# Mutating a minibinder against a Brassica cretica glycoside hydrolase

The target was a glycoside hydrolase family 19 catalytic domain-containing protein from Brassica cretica.

Target sequence: MFLFWFLSDSREKKSLQCLRICKEYSSERIFCKGFCYKEEIARGRYCQASSVYPCQPGKNYYGRGPIQITWNENYGAAGKFLGLPLLTDPDMVARNPDVAFKCAMWFWNEKVRPVVDQGFGATTRRINGGECDGGSPTRVQSRVNRYLEFCRQFGISSGTSLSC

Starting minibinder: SSSFSLDSLFFTKTTKKNLLMFAIEVLIIAKNNEEEEEEGEEEKEEDDEFAAKFLEEIAEQAAELEKQ

Here is the predicted structure of the unmutated complex.
């Protein structure tokens, strides 16, 4: 069972090793392509009307980084917190491993950490709530299955509120 | 202890459960993206061992934080 496998080169799948290296050498800003580079194929711009974080011309806010930060409001708010121009340069999240990791931590602490004690399903709702409540039952079940596998491998309790 | 900062969020003012959940969720996202890319497979035994060590390191760091 893998915990991290996201390298584009199948013979160099080192996602967990890459994450460990990034953590151990954070001052060196080691870029881990598979882990820190994750980009989804954007459909549209992931752009919502916002007076505070308006979408910028020619910019797309599709998922990037370890937590797949998405939408103009999240890029803008993360940028404001970090002091980085993420609304005008969202690609920075895919280019710079330090930025990618900081965005993942920001999103986690702001959106997910408050519901961690409510169970895995609540965390899925905060990370990708569009899959919940019948949006994509197959994707939700896949997340649950992987979560159960990781819990079993590491001998930790999964809890009971697994789905959304 | 440390002041509030992003560089220290991973090791301060958090719980073991929160760190493990963060690590697991990031890994789930990575695994799902790997399947969508349909990349070739590698040795699973080495990867499972590495994954176990990664989570052990996270758990150890969480335990050290709780002692503070």
């Amino acid at each position: 069972m893998f915990l991290f496998w996201f390298l584009s080169d199948s013979r160099e799948k080192k996602s967990l090793q890459c994450l460990r290296i990034c953590k151990e050498y954070s001052s060196e800003r080691i870029f881990c392509k598979g882990f820190c580079y994750k980009e989804e194929i954007a459909r549209g711009r992931y752009c919502q009307a916002s007076s505070v974080y308006p979408c910028q011309p020619g910019k797309n806010y599709y998922g990037r980084g370890p937590i797949q930060i998405t939408w103009n409001e999240n890029y803008g708010a993360a940028g404001k917190f970090l002091g980085l121009p993420l609304l005008t340069d969202p690609d920075m999240v895919a280019r710079n491993p330090d930025v990618a990791f900081k965005c993942a931590m920001w999103f986690w602490n702001e959106k997910v950490r408050p519901v961690v004690d409510q169970g895995f399903g609540a965390t899925t709702r905060r990370i990708n709530g569009g899959e919940c409540d019948g949006g994509s039952p197959t994707r939700v079940q896949s997340r649950v299955n992987r979560y159960l596998e990781f819990c079993r491998q590491f001998g930790i309790s999964s809890g009971t509120s697994l789905s959304c | 202890s440390s002041s509030f900062s992003l560089d220290s969020l991973f090791f301060t003012k958090t719980t073991k459960k929160n760190l493990l959940m963060f690590a697991i969720e990031v890994l789930i996202i990575a695994k799902n993206n790997e399947e969508e890319e349909e990349e070739g497979e590698e040795e699973k035994e080495e990867d499972d061992e590495f994954a176990a060590k990664f989570l052990e390191e996270i758990a150890e760091q969480a335990a050290e934080l709780e002692k503070q």

All structures and binding changes were computed, not measured, and reflect how each variant's predicted interface was rated.

## Trial 1: I28F/E39N/L55M

The I28F/E39N/L55M variant was predicted to bind about as well as the running best, the starting design, which stayed. In a different pose, binder Phe28 kept target Arg143 and Arg146 and added Ser142, but lacked isoleucine's contacts with Phe120, Tyr147 and Phe150. On helix 2, Met55 reached target Phe150 as well as Phe154, possibly compensating. Loop position 39 had no steady contact either way.

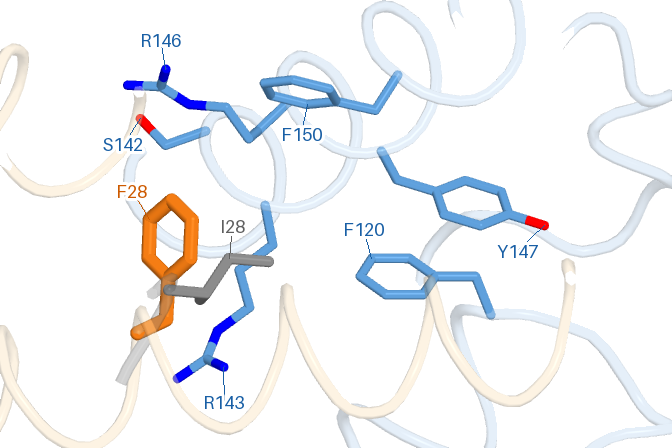
I28F with target Phe120, Arg143, Arg146, Tyr147 and Phe150; close-ups show old side chains gray, new ones orange and target residues blue. Throughout, dashed lines are the polar contacts of just the one model drawn; a bond that most other predictions lack is treated as absent in the text.

## Trial 2: D47I/L55I

With D47I/L55I, the modelled complex was tighter, and both mutations were carried forward. Ile55 added target Phe150 to leucine's contact with Phe154, and binder Leu27 and Ile58 also settled against Phe154. Position 47 made no steady contact as either residue. Fuller hydrophobic burial of the two rings probably helped, although neither mutation was tested alone.

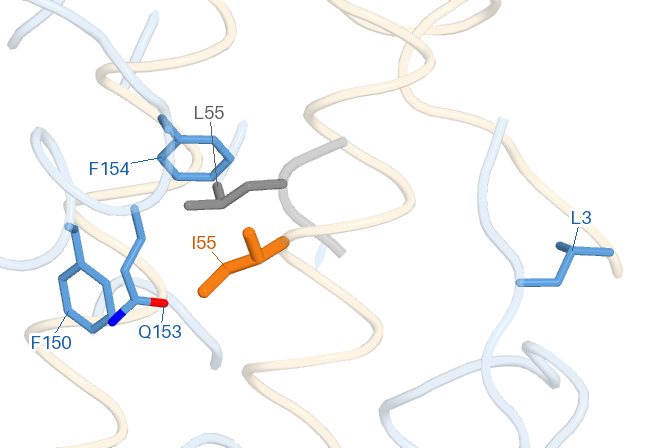
L55I with target Leu3, Phe150, Gln153 and Phe154.

## Trial 3: F22Y/E46D

For F22Y/E46D, the predicted verdict on binding was no change, and neither mutation was kept. On helix 1, Tyr22 lay against target Ala104, Met105 and Trp108 just as phenylalanine had, suggesting room for a hydroxyl. Unlike glutamate, Asp46 on helix 2 formed a salt bridge with target Arg29 and touched Ile30, with no net benefit to the variant.

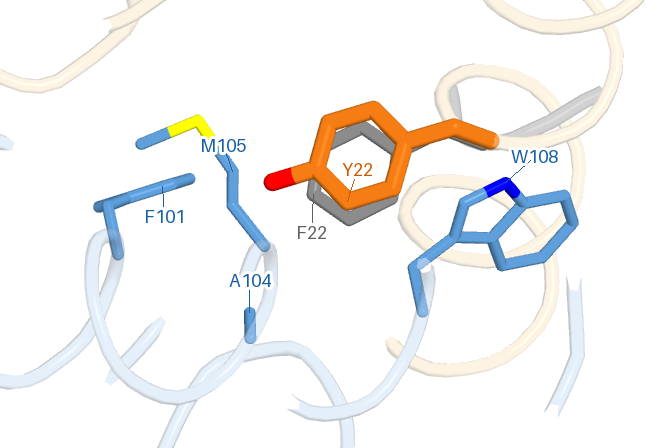
F22Y with target Phe101, Ala104, Met105 and Trp108.

## Trial 4: I24M/E35D/E36Q

The computed interaction of I24M/E35D/E36Q lost strength against the running best, so these helix 1 mutations were dropped. Met24 kept target Tyr147 and Phe150 but traded Phe154 for Cys151 and Ile156. Asp35 preserved the salt bridge to target Arg146, whereas neutral Gln36 gave up the one to Arg139. That lost charge pair or thinner coverage of Phe154 may have been responsible.

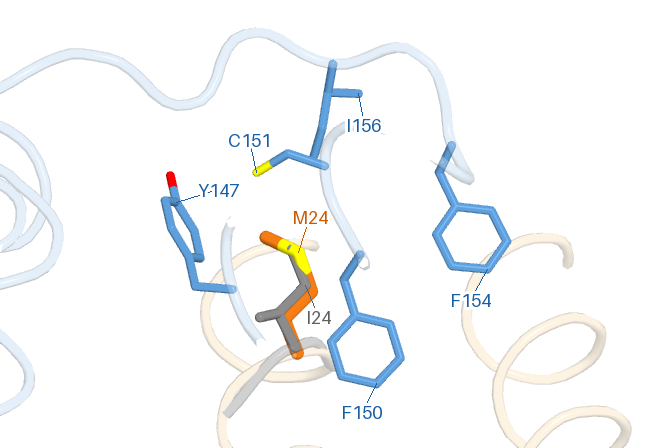
I24M with target Tyr147, Phe150, Cys151, Phe154 and Ile156.

## Trial 5: E57I/I58D

The E57I/I58D variant was expected to bind far less avidly than the running best and was discarded. Binder Glu57 had rested on target Phe2, and Ile58 on Phe154; neither replacement held a steady contact. Binder Lys17 and Met21 also left target Val116. A carboxylate is costly to bury against an aromatic ring, making Asp58 the likelier cause.

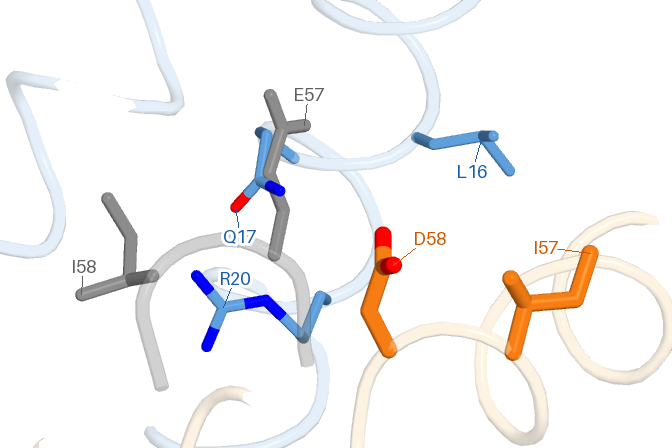
E57I/I58D with target Leu16, Gln17 and Arg20, the old binder laid onto the new pose.

## Trial 6: D7V/N18F

When D7V/N18F was introduced, the predicted complex was much weaker, and the running best stood. On helix 1, Asn18 had hydrogen-bonded to target Trp108. Phe18 lay against Trp108, Arg113 and Val116 but could not make that bond, and neighboring binder Lys17 lost its salt bridge to target Asp117. Loop position 7 only grazed the target either way, so the lost polar contacts seemed the better explanation.

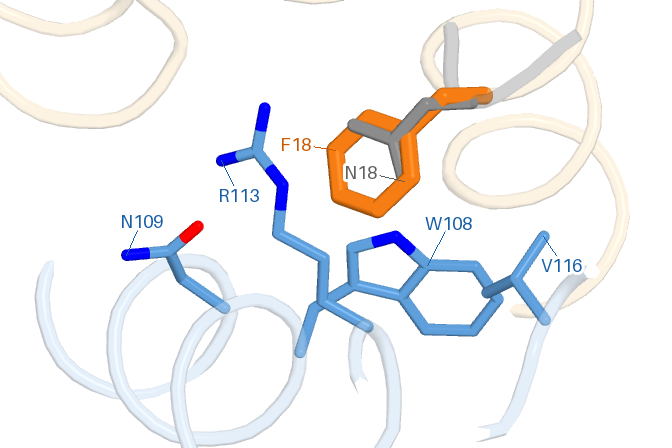
N18F with target Trp108, Asn109, Arg113 and Val116.

## Trial 7: F10Y/T14M

The computed verdict for F10Y/T14M was no change in binding, and these loop mutations were not retained. Tyr10 kept target Asn109 but lost Met105. Where threonine had brushed target Arg113, Met14 brushed Met105, Trp108 and Asn109, perhaps too lightly to matter.

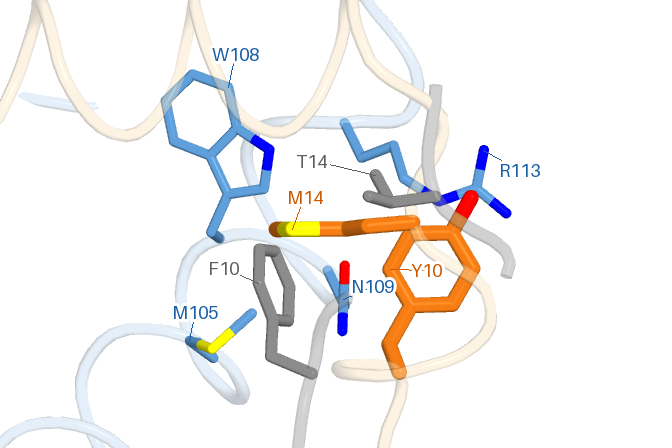
F10Y/T14M with target Met105, Trp108, Asn109 and Arg113.

## Trial 8: K31Q/I55F

The modelled interaction of K31Q/I55F was weaker than that of the running best, which stayed. On helix 1, position 31 moved from target Arg146 to Phe150. Phe55 left target Phe150 and Phe154 for Phe35, and the binder's salt bridges to Arg146 and Arg139 disappeared. A rigid ring may have fitted less well at 55 than the aliphatic side chains, though K31Q could have contributed.

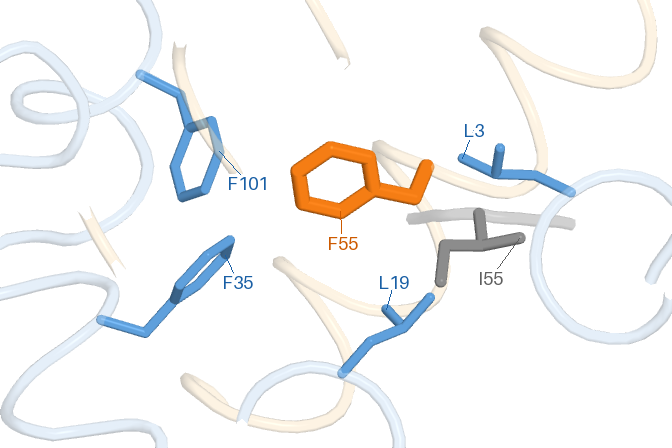
I55F with target Leu3, Leu19, Phe35 and Phe101, the old binder laid onto the new pose.

## Trial 9: L9M/F54E

The L9M/F54E variant was predicted to bind far less avidly than the running best and was set aside. Loop position 9 moved from target Met105 to Phe81. Position 54 had no steady contact before or after, yet binder Ile55 lost target Phe150 and Ile58 lost Phe154. Replacing a ring with a charge may have unsettled helix 2 indirectly.

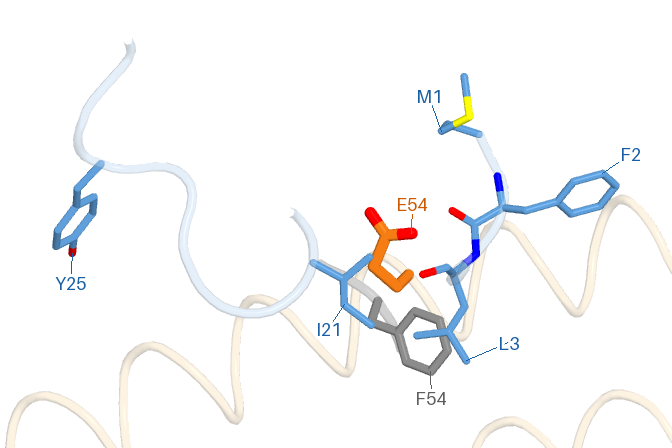
F54E with target Met1, Phe2, Leu3, Ile21 and Tyr25.

## Trial 10: S2P/F4Y

With S2P/F4Y, the computed complex was tighter, and this became the running best. Binder Ser2 had grazed target Trp5, and Phe4 had rested on Phe101 and Met105; neither new loop residue made a steady contact. Binder Lys13 regained a backbone hydrogen bond to target Arg113, but the contacts did not clearly explain the gain.

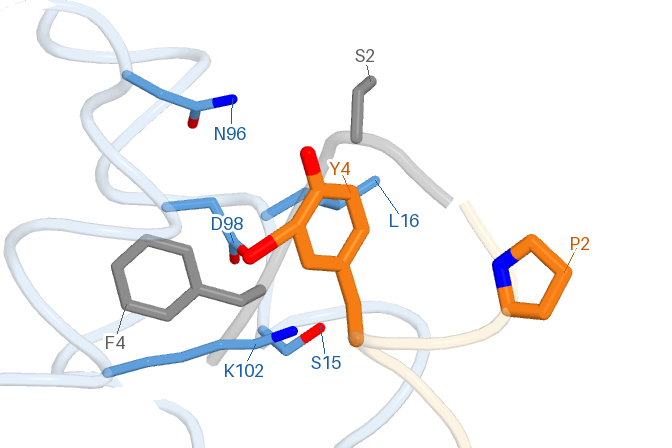
S2P/F4Y with target Ser15, Leu16, Asn96, Asp98 and Lys102, the old binder laid onto the new pose.

## Trial 11: T15L/M21A/Q61E

For T15L/M21A/Q61E, the predicted verdict was severe impairment, and nothing was carried forward. On helix 1, Met21 had reached target Trp108, Val116, Phe120 and Tyr147; alanine touched only Trp108, probably leaving a hydrophobic cavity. Loop residue Leu15 gained target Trp5, while position 61 on helix 2 exchanged target Leu3 and Phe6 for a glancing contact with Lys14.

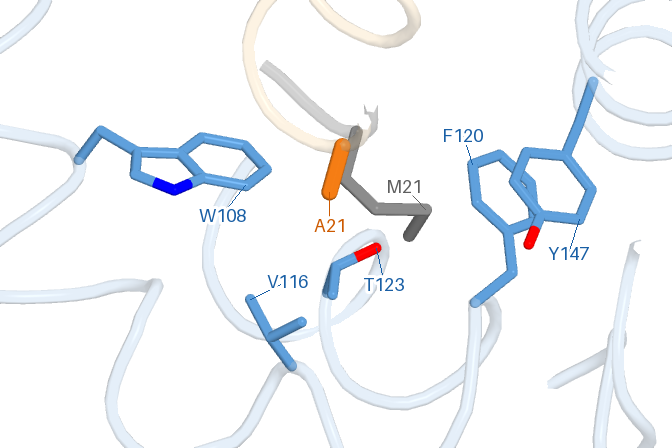
M21A with target Trp108, Val116, Phe120, Thr123 and Tyr147.

## Trial 12: L19K/Q68N

The modelled interaction of L19K/Q68N lost much strength against the running best, and both mutations were dropped. Leu19 on helix 1 and the binder's terminal Gln68 had only skimmed target Phe2 and Phe6, respectively. Their replacements made no steady contact, and binder Phe50 left target Ile21. Such small losses did not explain so large a decline.

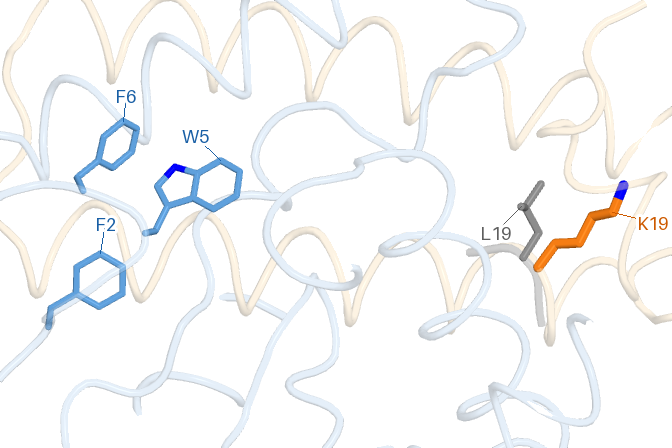
L19K with target Phe2, Trp5 and Phe6.

## Trial 13: T15L/N33I

The T15L/N33I variant was expected to bind about as well as the running best and was not adopted. Leu15 found target Leu7, and Ile33 on helix 1 added target Gln68 to asparagine's contact with Lys38, while binder Phe10 lost target Met105. The apparent tolerance of T15L pointed to M21A or Q61E as the problem in trial 11.

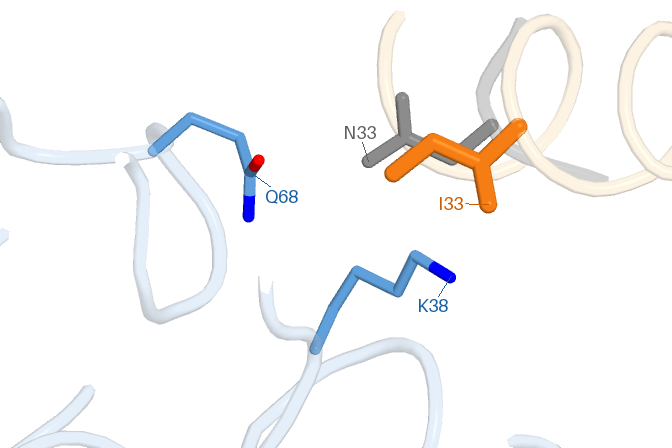
N33I with target Lys38 and Gln68.

## Trial 14: F10W/N18P/L19Q

When F10W/N18P/L19Q was introduced, predicted binding was far weaker, and the variant was discarded. It could not be placed reliably on the target, so its contacts were unknown. Previously, binder Phe10 had met target Met105, Asn18 had bonded to Trp108, and Leu19 had grazed Phe2. Proline could not supply that hydrogen bond and may have distorted helix 1, but its effect was not isolated.

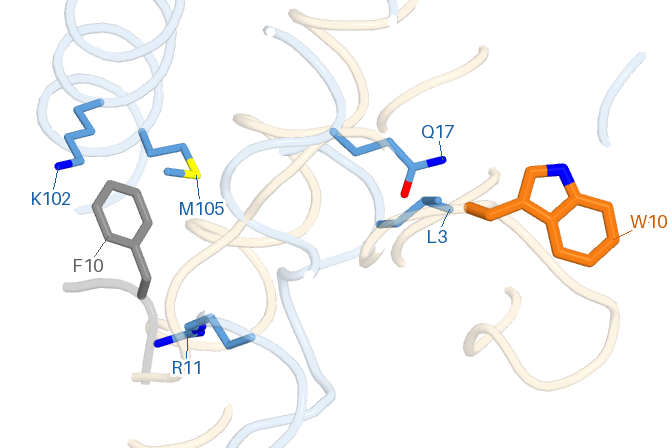
F10W with target Leu3, Arg11, Gln17, Lys102 and Met105, the variant laid onto the earlier design's pose.

## Trial 15: L9F/E25S/I58L

The computed verdict for L9F/E25S/I58L was a large impairment of binding, leaving the running best in place. On helix 1, Glu25 had contacted target Trp108, Phe120 and Ile127 and hydrogen-bonded to Thr123; serine, presumably too short, kept only Trp108. Leu58 lost target Phe2 and Phe154, suggesting that shape mattered there as well as hydrophobicity. Position 9 went from brushing target Asn109 to resting on Phe81. Any of the three could have contributed.

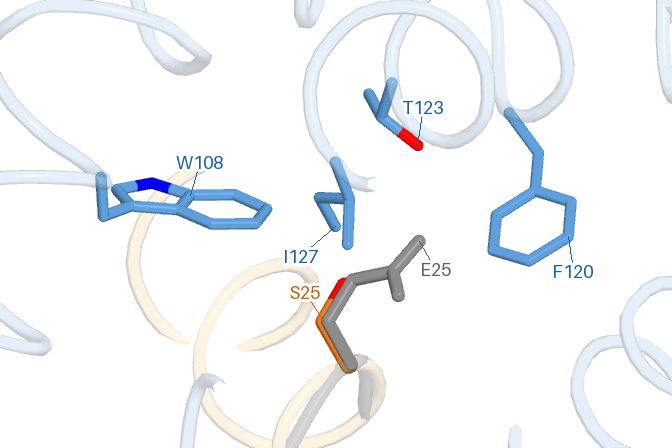
E25S with target Trp108, Phe120, Thr123 and Ile127.

## Trial 16: N33I/K53E/A59K

The predicted interaction of N33I/K53E/A59K gained strength over the running best, and all three mutations were kept. On helix 2, Lys59 retained alanine's contact with target Phe154 and added a hydrogen bond to the Gln153 backbone. Ile33 left target Lys38 and only brushed Gln68, while Glu53 lost lysine's faint contact with Tyr25. Lysine's long stem and polar tip plausibly suited the edge of the aromatic patch, though A59K was not tested alone.

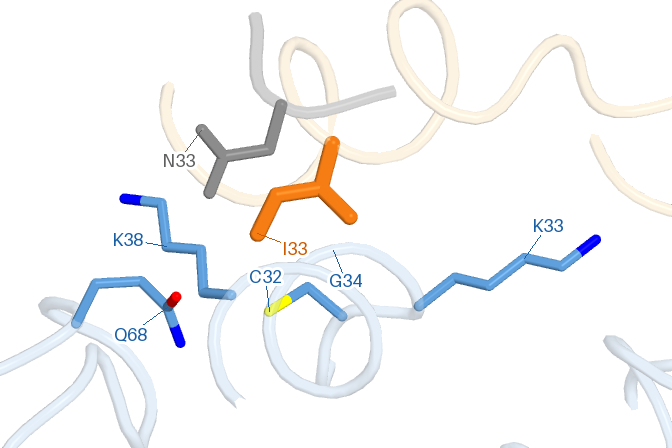
N33I with target Cys32, Lys33, Gly34, Lys38 and Gln68.

## The best design and what the predictions favored

The best design carried S2P/F4Y/N33I/D47I/K53E/L55I/A59K. Its interface was modelled with confidence, and it was predicted to bind far better than the starting design.

Final sequence: SPSYSLDSLFFTKTTKKNLLMFAIEVLIIAKNIEEEEEEGEEEKEEIDEFAAEFIEEIKEQAAELEKQ

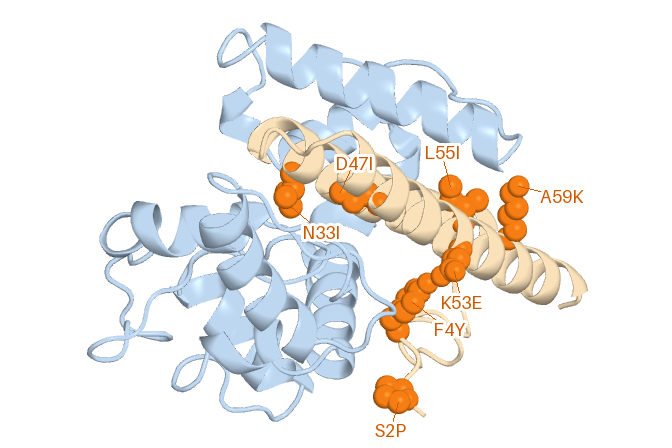
The whole final complex, target pale blue and binder pale orange, with side chains that differ from the start as orange spheres.

The predictions favored hydrophobic coverage of two neighboring target regions. Around Trp108, the binder used a long nonpolar side chain at 21, reaching target Val116, Phe120 and Tyr147, and aromatics at 10, 11 and 22 against target Met105. Over target Phe150 and Phe154, it used aliphatic residues at 20, 24, 27, 28, 55 and 58, with isoleucine preferred at the last two.

Polar contacts completed the favored interface. Binder Asn18 hydrogen-bonded to target Trp108 and Lys59 to the Gln153 backbone, while binder Lys17, Glu25 and Glu35 paired with target Asp117, Arg143 and Arg146, respectively.

Because mutations came in groups, the cautions remained inferences. The predictions disfavored variants that shortened binder Met21 or Glu25, replaced Asn18, Leu9 or Leu19, neutralized Glu36, put a ring at 55, or placed an acid at 54 or 58.